# Mutations in a nanobody designed against the HscB J domain

The target is the J domain of the co-chaperone protein HscB homolog from Pseudomonas aeruginosa.

Target sequence: CHFAQFDLQPAFLVDLDELGQRYRELVRSVHPDRFADAPEREQRLALERAAQLNEAYQTLKSAPRRALYLLTL

Starting nanobody, numbered sequentially: DVQLQESGGGLVQAGGSLRLSCAASGSISSISVVGWWRQAPGKEREFVARILRGRSPLLADSVKGRFTISIDSAENTLALQMNRLKPEDTAVYYCFALDDLMYWGQGTQVTVSS

Structure prediction before any mutation:
Amino acid sequence: CHFAQFDLQPAFLVDLDELGQRYRELVRSVHPDRFADAPEREQRLALERAAQLNEAYQTLKSAPRRALYLLTL
Amino acid sequence: DVQLQESGGGLVQAGGSLRLSCAASGSISSISVVGWWRQAPGKEREFVARILRGRSPLLADSVKGRFTISIDSAENTLALQMNRLKPEDTAVYYCFALDDLMYWGQGTQVTVSS
Repeated sequence: CHFAQFDLQPAFLVDLDELGQRYRELVRSVHPDRFADAPEREQRLALERAAQLNEAYQTLKSAPRRALYLLTL
Repeated sequence: DVQLQESGGGLVQAGGSLRLSCAASGSISSISVVGWWRQAPGKEREFVARILRGRSPLLADSVKGRFTISIDSAENTLALQMNRLKPEDTAVYYCFALDDLMYWGQGTQVTVSS
């Protein structure tokens, strides 16, 4: 669930500053700089994780997309 | 806030070459990670290649030996040189950048015909 990725409860109203702060913290933890010396598989997985976090963030940041997403839960 | 715009896509015969460019609104050489993803119709996005500042490029196994990724600091662009293209390379190619946040371009269509 996109909300769970950010430690948030599903809701129509979202504190966008809080969402943004949590997103930046999570992206920092999987940032490619942290995996520069890791095997290529781990480097790709970190980038894939960053892309997944970004998709979740963009969905929840947009009120229309967030509302449509809530309907799928 | 980084804006990205891809160019250079088009129709090319199998075995041919194509060079994609990605223009950035900020200094591309100052961005920690820049690269390319692609998405074929009906499929999930697939990693293609990336440059991590100060490190060797990383390319997907499916494109190693055929694609080259580089930064042109003078033009402030990211490039993807695609050689020996195959129909399987047909996709929309997206430029991406990652610093504190992840940014994506709008995509450029590459179609490889037999």

All structures and changes in binding described here are predictions, not measurements.

## R50Y, L101A and M102F

With R50Y, L101A and M102F, computed binding goes up, and this variant becomes the incumbent. In CDR2, Tyr50 keeps arginine's hydrogen bond to target Gln43 and contact with Leu47, and also rests against Gln43. In CDR3, Ala101 still touches target Tyr23 but gives up Arg24. Phe102 adds target Ala50 to Ala51 and Asn54, while its backbone hydrogen bond moves from Asn54 to Tyr23. No single mutation can be credited.

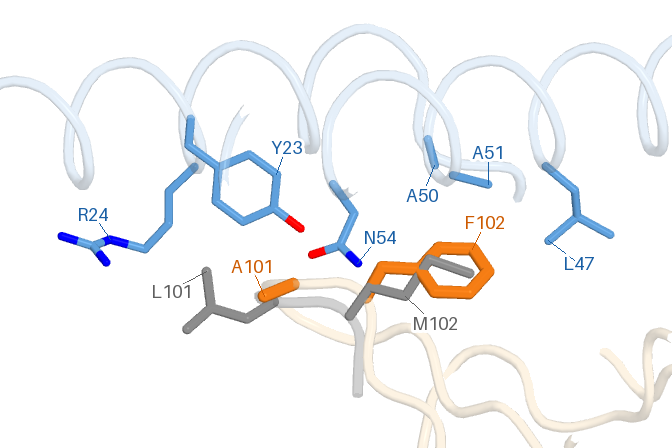
M102F and L101A near target Tyr23, Arg24, Ala50 and Asn54, with old side chains gray, new ones orange and target residues blue. Here and below, any dashes link polar atoms that lie close in one sampled model; the text counts only contacts that most of the models share.

## D99Y and F102G

D99Y with F102G gives a much poorer predicted binder. Tyr99 loses aspartate's backbone hydrogen bond to target His31. Gly102 keeps its backbone bond to target Tyr23 but has no side chain to cover Ala50, Ala51 and Asn54, a plausible source of the loss.

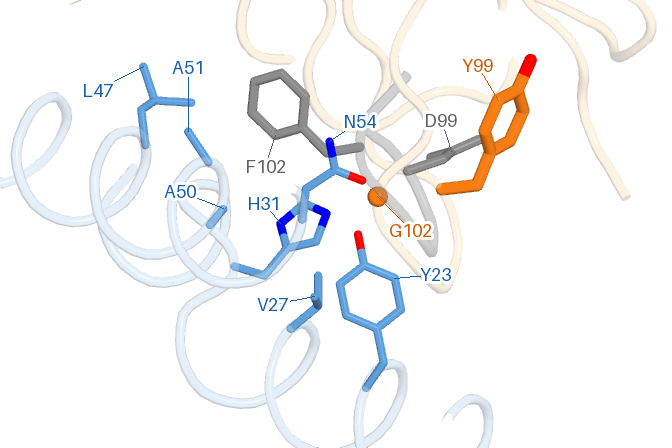
F102G and D99Y with target Tyr23, His31, Ala50 and Asn54.

## L59K, A101P and F102V

Together, L59K, A101P and F102V are predicted to be deleterious. Lys59, like leucine, only grazes target Glu40. Pro101 leaves target Tyr23, and the short, branched Val102 trades the Tyr23 bond and the Ala50–Asn54 patch for Val27, suggesting a poorly seated CDR3.

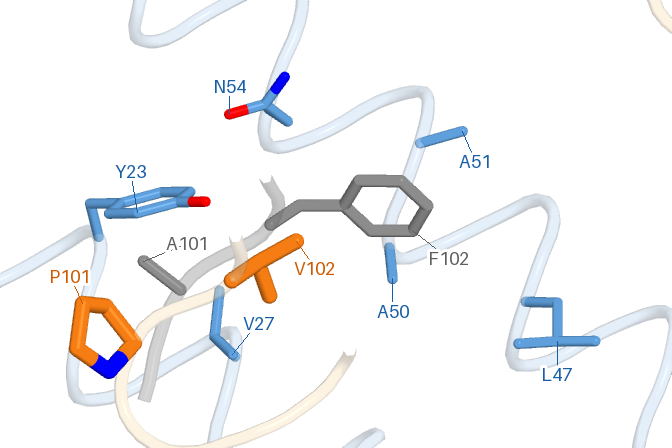
F102V and A101P with target Tyr23, Val27, Ala50 and Asn54.

## V33R and D100E

Computed binding goes down with V33R and D100E. In CDR1, Arg33 gains a salt bridge to target Asp33 and contact with His31, but abandons valine's contact with Pro32. Glu100 remains peripheral, and binder Leu98 loses target Ala50. The exposed ion pair may not repay the lost nonpolar packing.

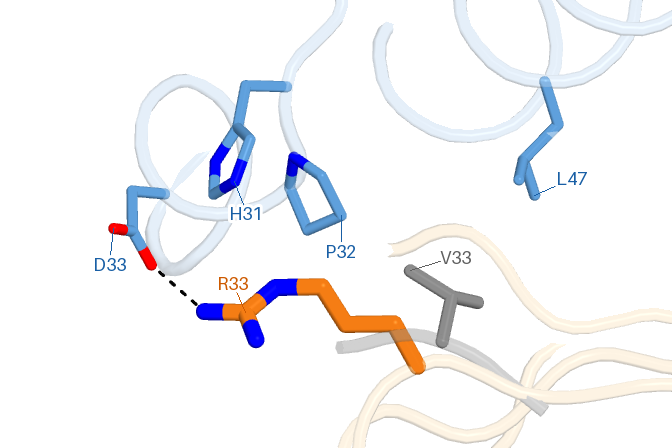
V33R with target His31, Pro32 and Asp33.

## L58F

L58F yields a better predicted binder and is carried forward. Leucine at this CDR2 position only brushes target Glu40 and Gln43, whereas phenylalanine lies against Glu40 and Arg44, probably using their aliphatic stems. Elsewhere, binder Arg45 reaches target Glu48, and binder Phe102 and Trp104 engage Asn54.

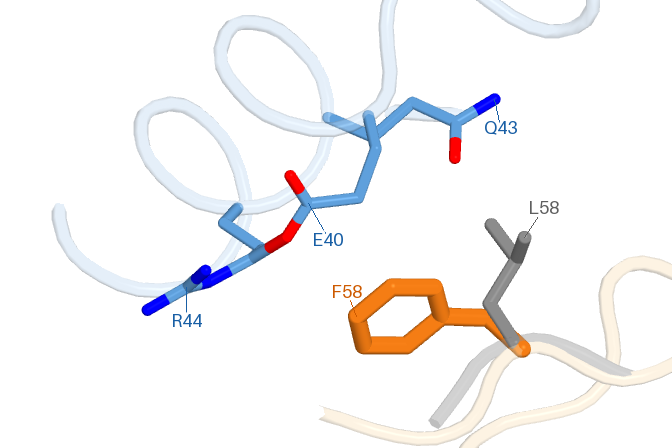
L58F with target Glu40, Gln43 and Arg44.

## A101F and F102H

The pair A101F and F102H lowers computed binding. Phe101 loses target Tyr23 despite its bulk. The more polar His102 shifts to target Val27 and Val30, surrendering the Ala50–Asn54 patch and the backbone bonds to Tyr23 and Asn54. Binder Leu98 and Asp99 also release target His31, which Asp100 picks up, suggesting a rearranged loop.

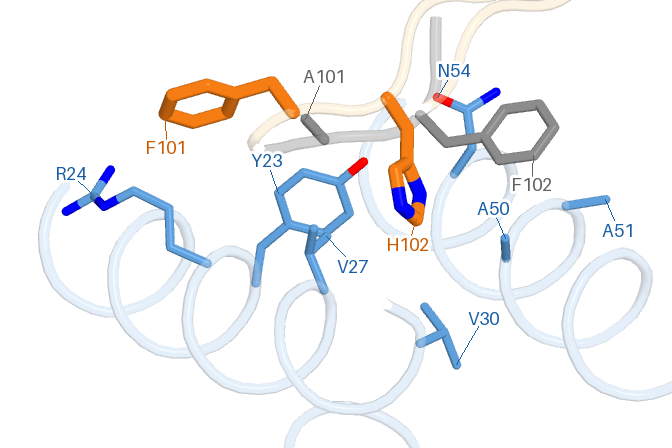
F102H and A101F with target Tyr23, Val27, Val30 and Asn54.

## Y50G and F58L

Y50G and F58L are predicted to be strongly deleterious. Gly50 can neither hydrogen-bond to target Gln43 nor cover Leu47 as tyrosine does, and Leu58 touches Glu40 and Gln43 but loses Arg44. Reverting position 58 undoes an earlier gain, and removing the tyrosine ring probably compounds the loss.

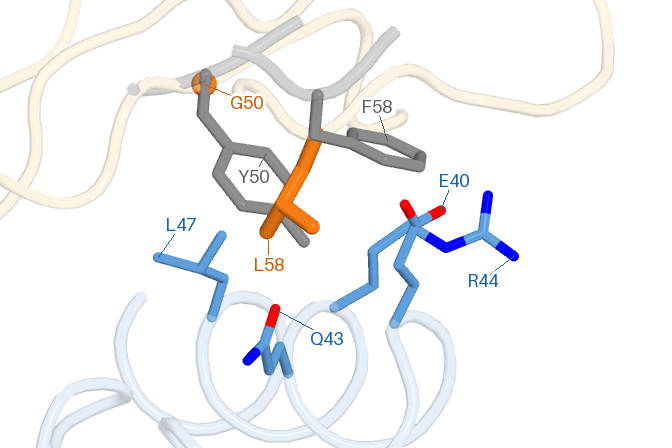
F58L and Y50G with target Glu40, Gln43, Arg44 and Leu47.

## F58D, D100Q and F102N

Combining F58D, D100Q and F102N makes a far poorer predicted binder. No reliable bound arrangement emerges, so the new contacts are unknown. The mutations remove two interface rings and the charge that pairs binder Asp100 with target Arg24, and could put an acid beside target Glu40.

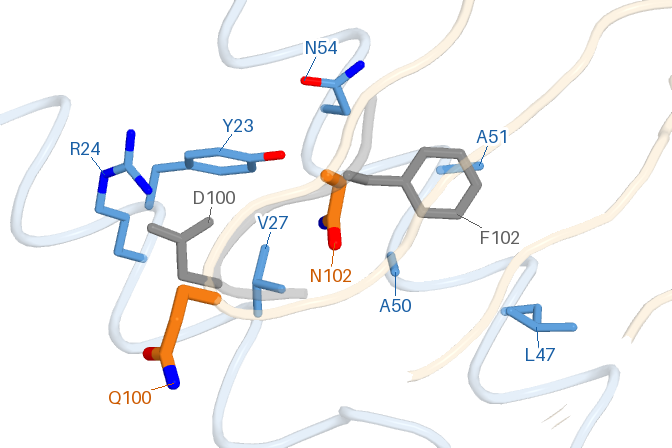
F102N and D100Q laid onto the incumbent's pose, with target Tyr23, Arg24, Ala50 and Asn54.

## L98F

L98F is predicted to be neutral, and the incumbent stays. The larger CDR3 side chain keeps target Pro32 and Ala50, drops His31 and adds Val27, Val30 and Phe35, while binder Arg45 loses packing against target Glu48. The hydrophobic site accommodates a ring, but the broader contact brings no evident gain.

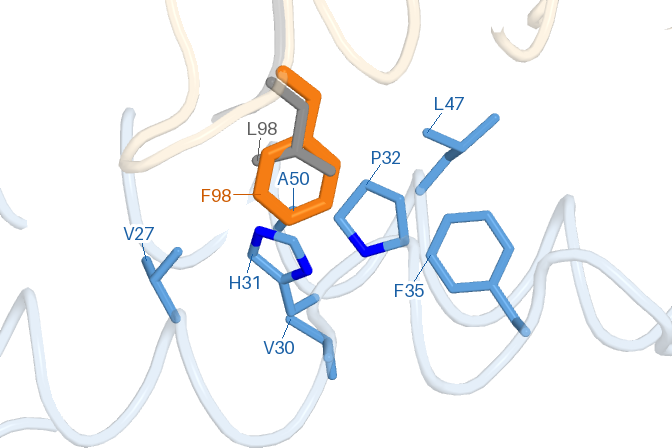
L98F with target Val27, Val30, Pro32, Phe35 and Ala50.

## S32H, Y50N and Y103Q

Computed binding falls sharply with S32H, Y50N and Y103Q. His32 gains contact with target His31, and Gln103 gives up only a marginal touch on Arg24. Asn50 holds neither target Gln43 nor Leu47, so a short polar side chain appears unable to replace tyrosine.

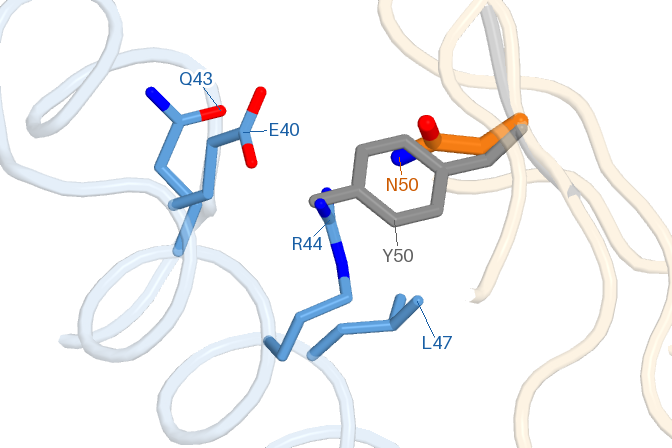
Y50N with target Glu40, Gln43, Arg44 and Leu47.

## L52S, R55E and A101G

L52S, R55E and A101G leave computed binding about unchanged and are not kept. Ser52 loosens contact with target Ala36, Glu55 of the binder forfeits the salt bridge to target Asp37, and Gly101 only skims target Tyr23. Binder Val33 and Tyr50 both gain target Phe35, which may compensate; the salt bridge seems dispensable in this combination.

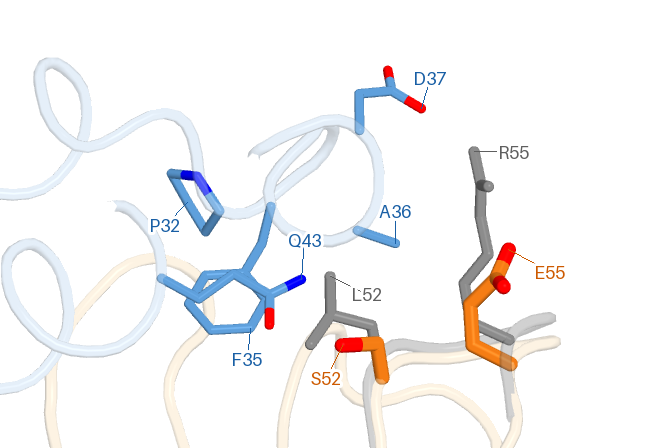
L52S and R55E with target Phe35, Ala36 and Asp37.

## L52I

The predicted effect of L52I is neutral, so leucine is retained. Isoleucine keeps target Ala36 and adds Gln43, but reshaping a side chain of the same size apparently matters little here.

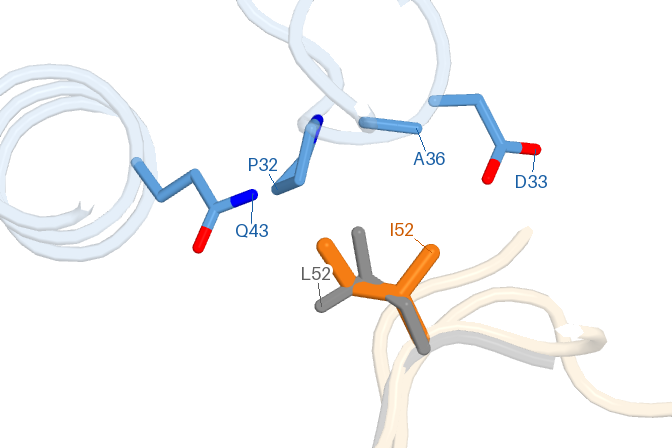
L52I with target Pro32, Ala36 and Gln43.

## S32G and L98Y

A poorer predicted binder results from S32G and L98Y. Position 32 stays marginal. Tyr98 covers much the same target surface as Phe98, adds Leu47, and hydrogen-bonds to the backbone of Val27 and Val30. These contacts do not explain the decline, although burying a hydroxyl or loosening CDR1 could carry a cost.

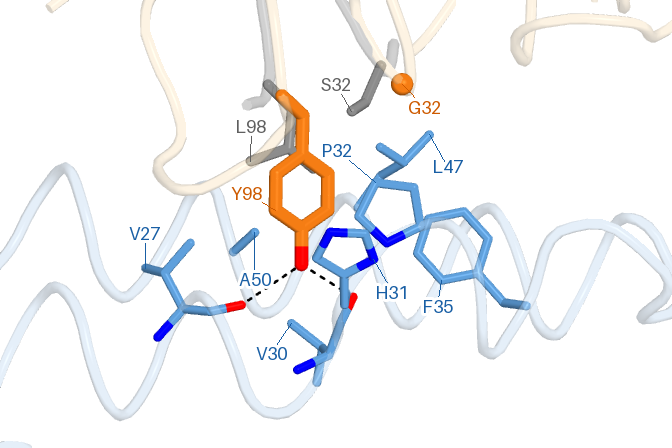
L98Y and S32G with target Val27, Val30, Pro32 and Phe35.

## L52Y and F102M

L52Y and F102M are predicted to be beneficial, and both enter the incumbent. Tyr52 extends beyond target Ala36 to Pro32, Phe35 and Gln43. Met102 preserves phenylalanine's packing and backbone bonds. Binder Ser32 gains target Pro32, while Leu98 and Asp99 release His31. The wider coverage by Tyr52 is a plausible cause, but neither mutation is isolated.

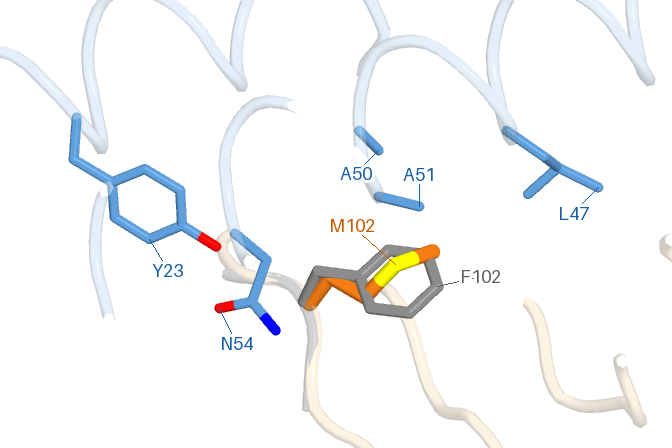
F102M with target Tyr23, Ala50, Ala51 and Asn54.

## M102I

M102I alone makes a much poorer predicted binder. Isoleucine touches target Tyr23, Ala50 and Asn54, but loses Ala51 and both backbone hydrogen bonds, and binder Leu98 slips off Ala50. Hydrophobicity is evidently not enough: branching next to the backbone may disturb the loop, as Val102 also suggests.

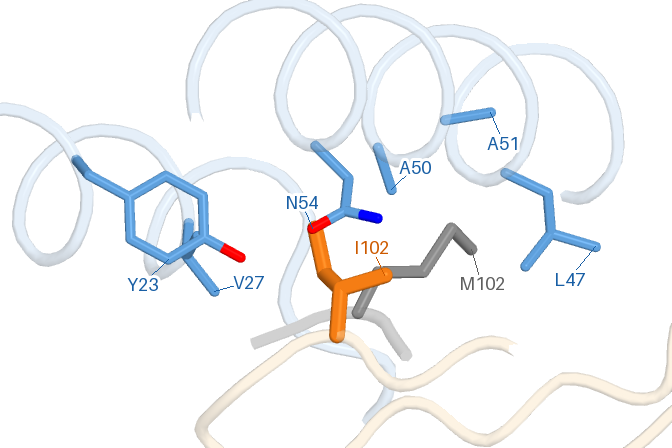
M102I with target Tyr23, Ala50, Ala51 and Asn54.

## R55K, F96L and L98M

With R55K, F96L and L98M, computed binding goes down. Lys55 preserves the salt bridge to target Asp37, and Met98 keeps Pro32 and Ala50 while adding Val30. The smaller Leu96, however, no longer reaches target Leu47. That gap may contribute, along with lost hydrogen bonds from binder Tyr50 to Gln43 and Met102 to Asn54.

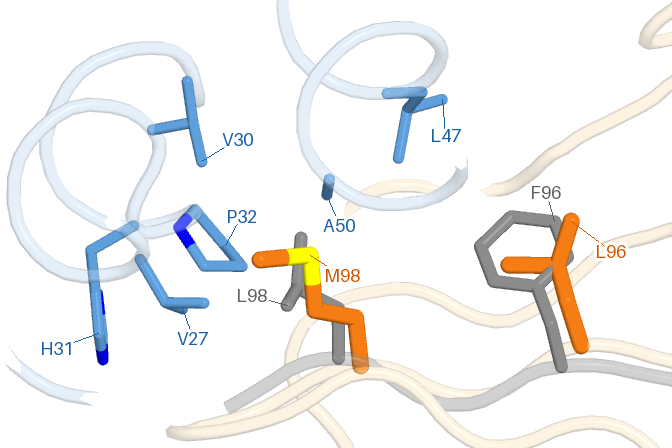
L98M and F96L with target Val30, Pro32, Leu47 and Ala50.

## Y50R, Y52Q and M102F

The combination of Y50R, Y52Q and M102F is strongly deleterious in the prediction. Arg50 leaves target Gln43 and Leu47 for a salt bridge with Glu40, and Gln52 exchanges tyrosine's broad packing for a hydrogen bond to target Asp33. Phe102 keeps its packing but loses the backbone bond to target Asn54. Since earlier incumbents carry Phe102, losing the tyrosines is the likelier cause.

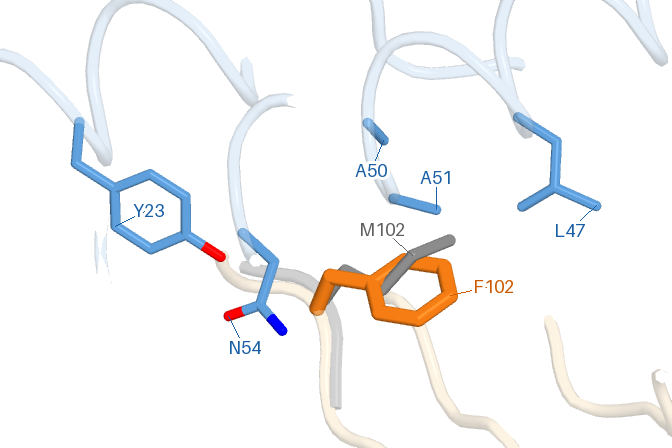
M102F with target Tyr23, Ala50, Ala51 and Asn54.

## The final design and the target's preferences

The best design carries R50Y, L52Y, L58F and L101A, with position 102 back at methionine. It is a far better predicted binder than the start, and its interface is modelled with confidence.

Final sequence: DVQLQESGGGLVQAGGSLRLSCAASGSISSISVVGWWRQAPGKEREFVAYIYRGRSPFLADSVKGRFTISIDSAENTLALQMNRLKPEDTAVYYCFALDDAMYWGQGTQVTVSS

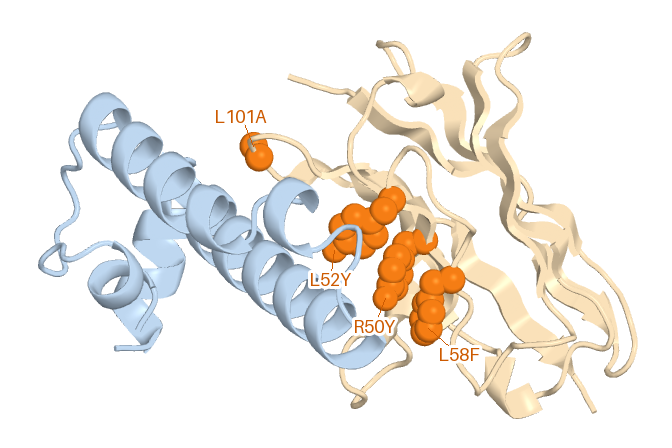
The final complex, with the target pale blue, the binder pale orange and side chains that differ from the start as orange spheres.

The predictions favor an aromatic CDR2: Tyr50 against target Gln43 and Leu47, Tyr52 across Pro32, Phe35 and Ala36, and Phe58 beside Glu40. In CDR3, they favor Phe96 against target Leu47, leucine or phenylalanine at 98 near Pro32 and Ala50, and a small residue at 101. Position 102 is best served by methionine or phenylalanine, covering target Ala50, Ala51 and Asn54 while its backbone bonds to Tyr23 and Asn54. The unmutated framework completes the interface, with binder Phe47 on target Leu47, Arg45 pairing with Glu48 and Glu55, and Trp104 beside Asn54.

The predictions disfavor glycine, polar or beta-branched residues at 102, replacing Tyr50 with a short side chain, and trading nonpolar packing for exposed salt bridges. Only L58F and M102I shift computed binding as single mutations, so most of these preferences are inferred from combinations.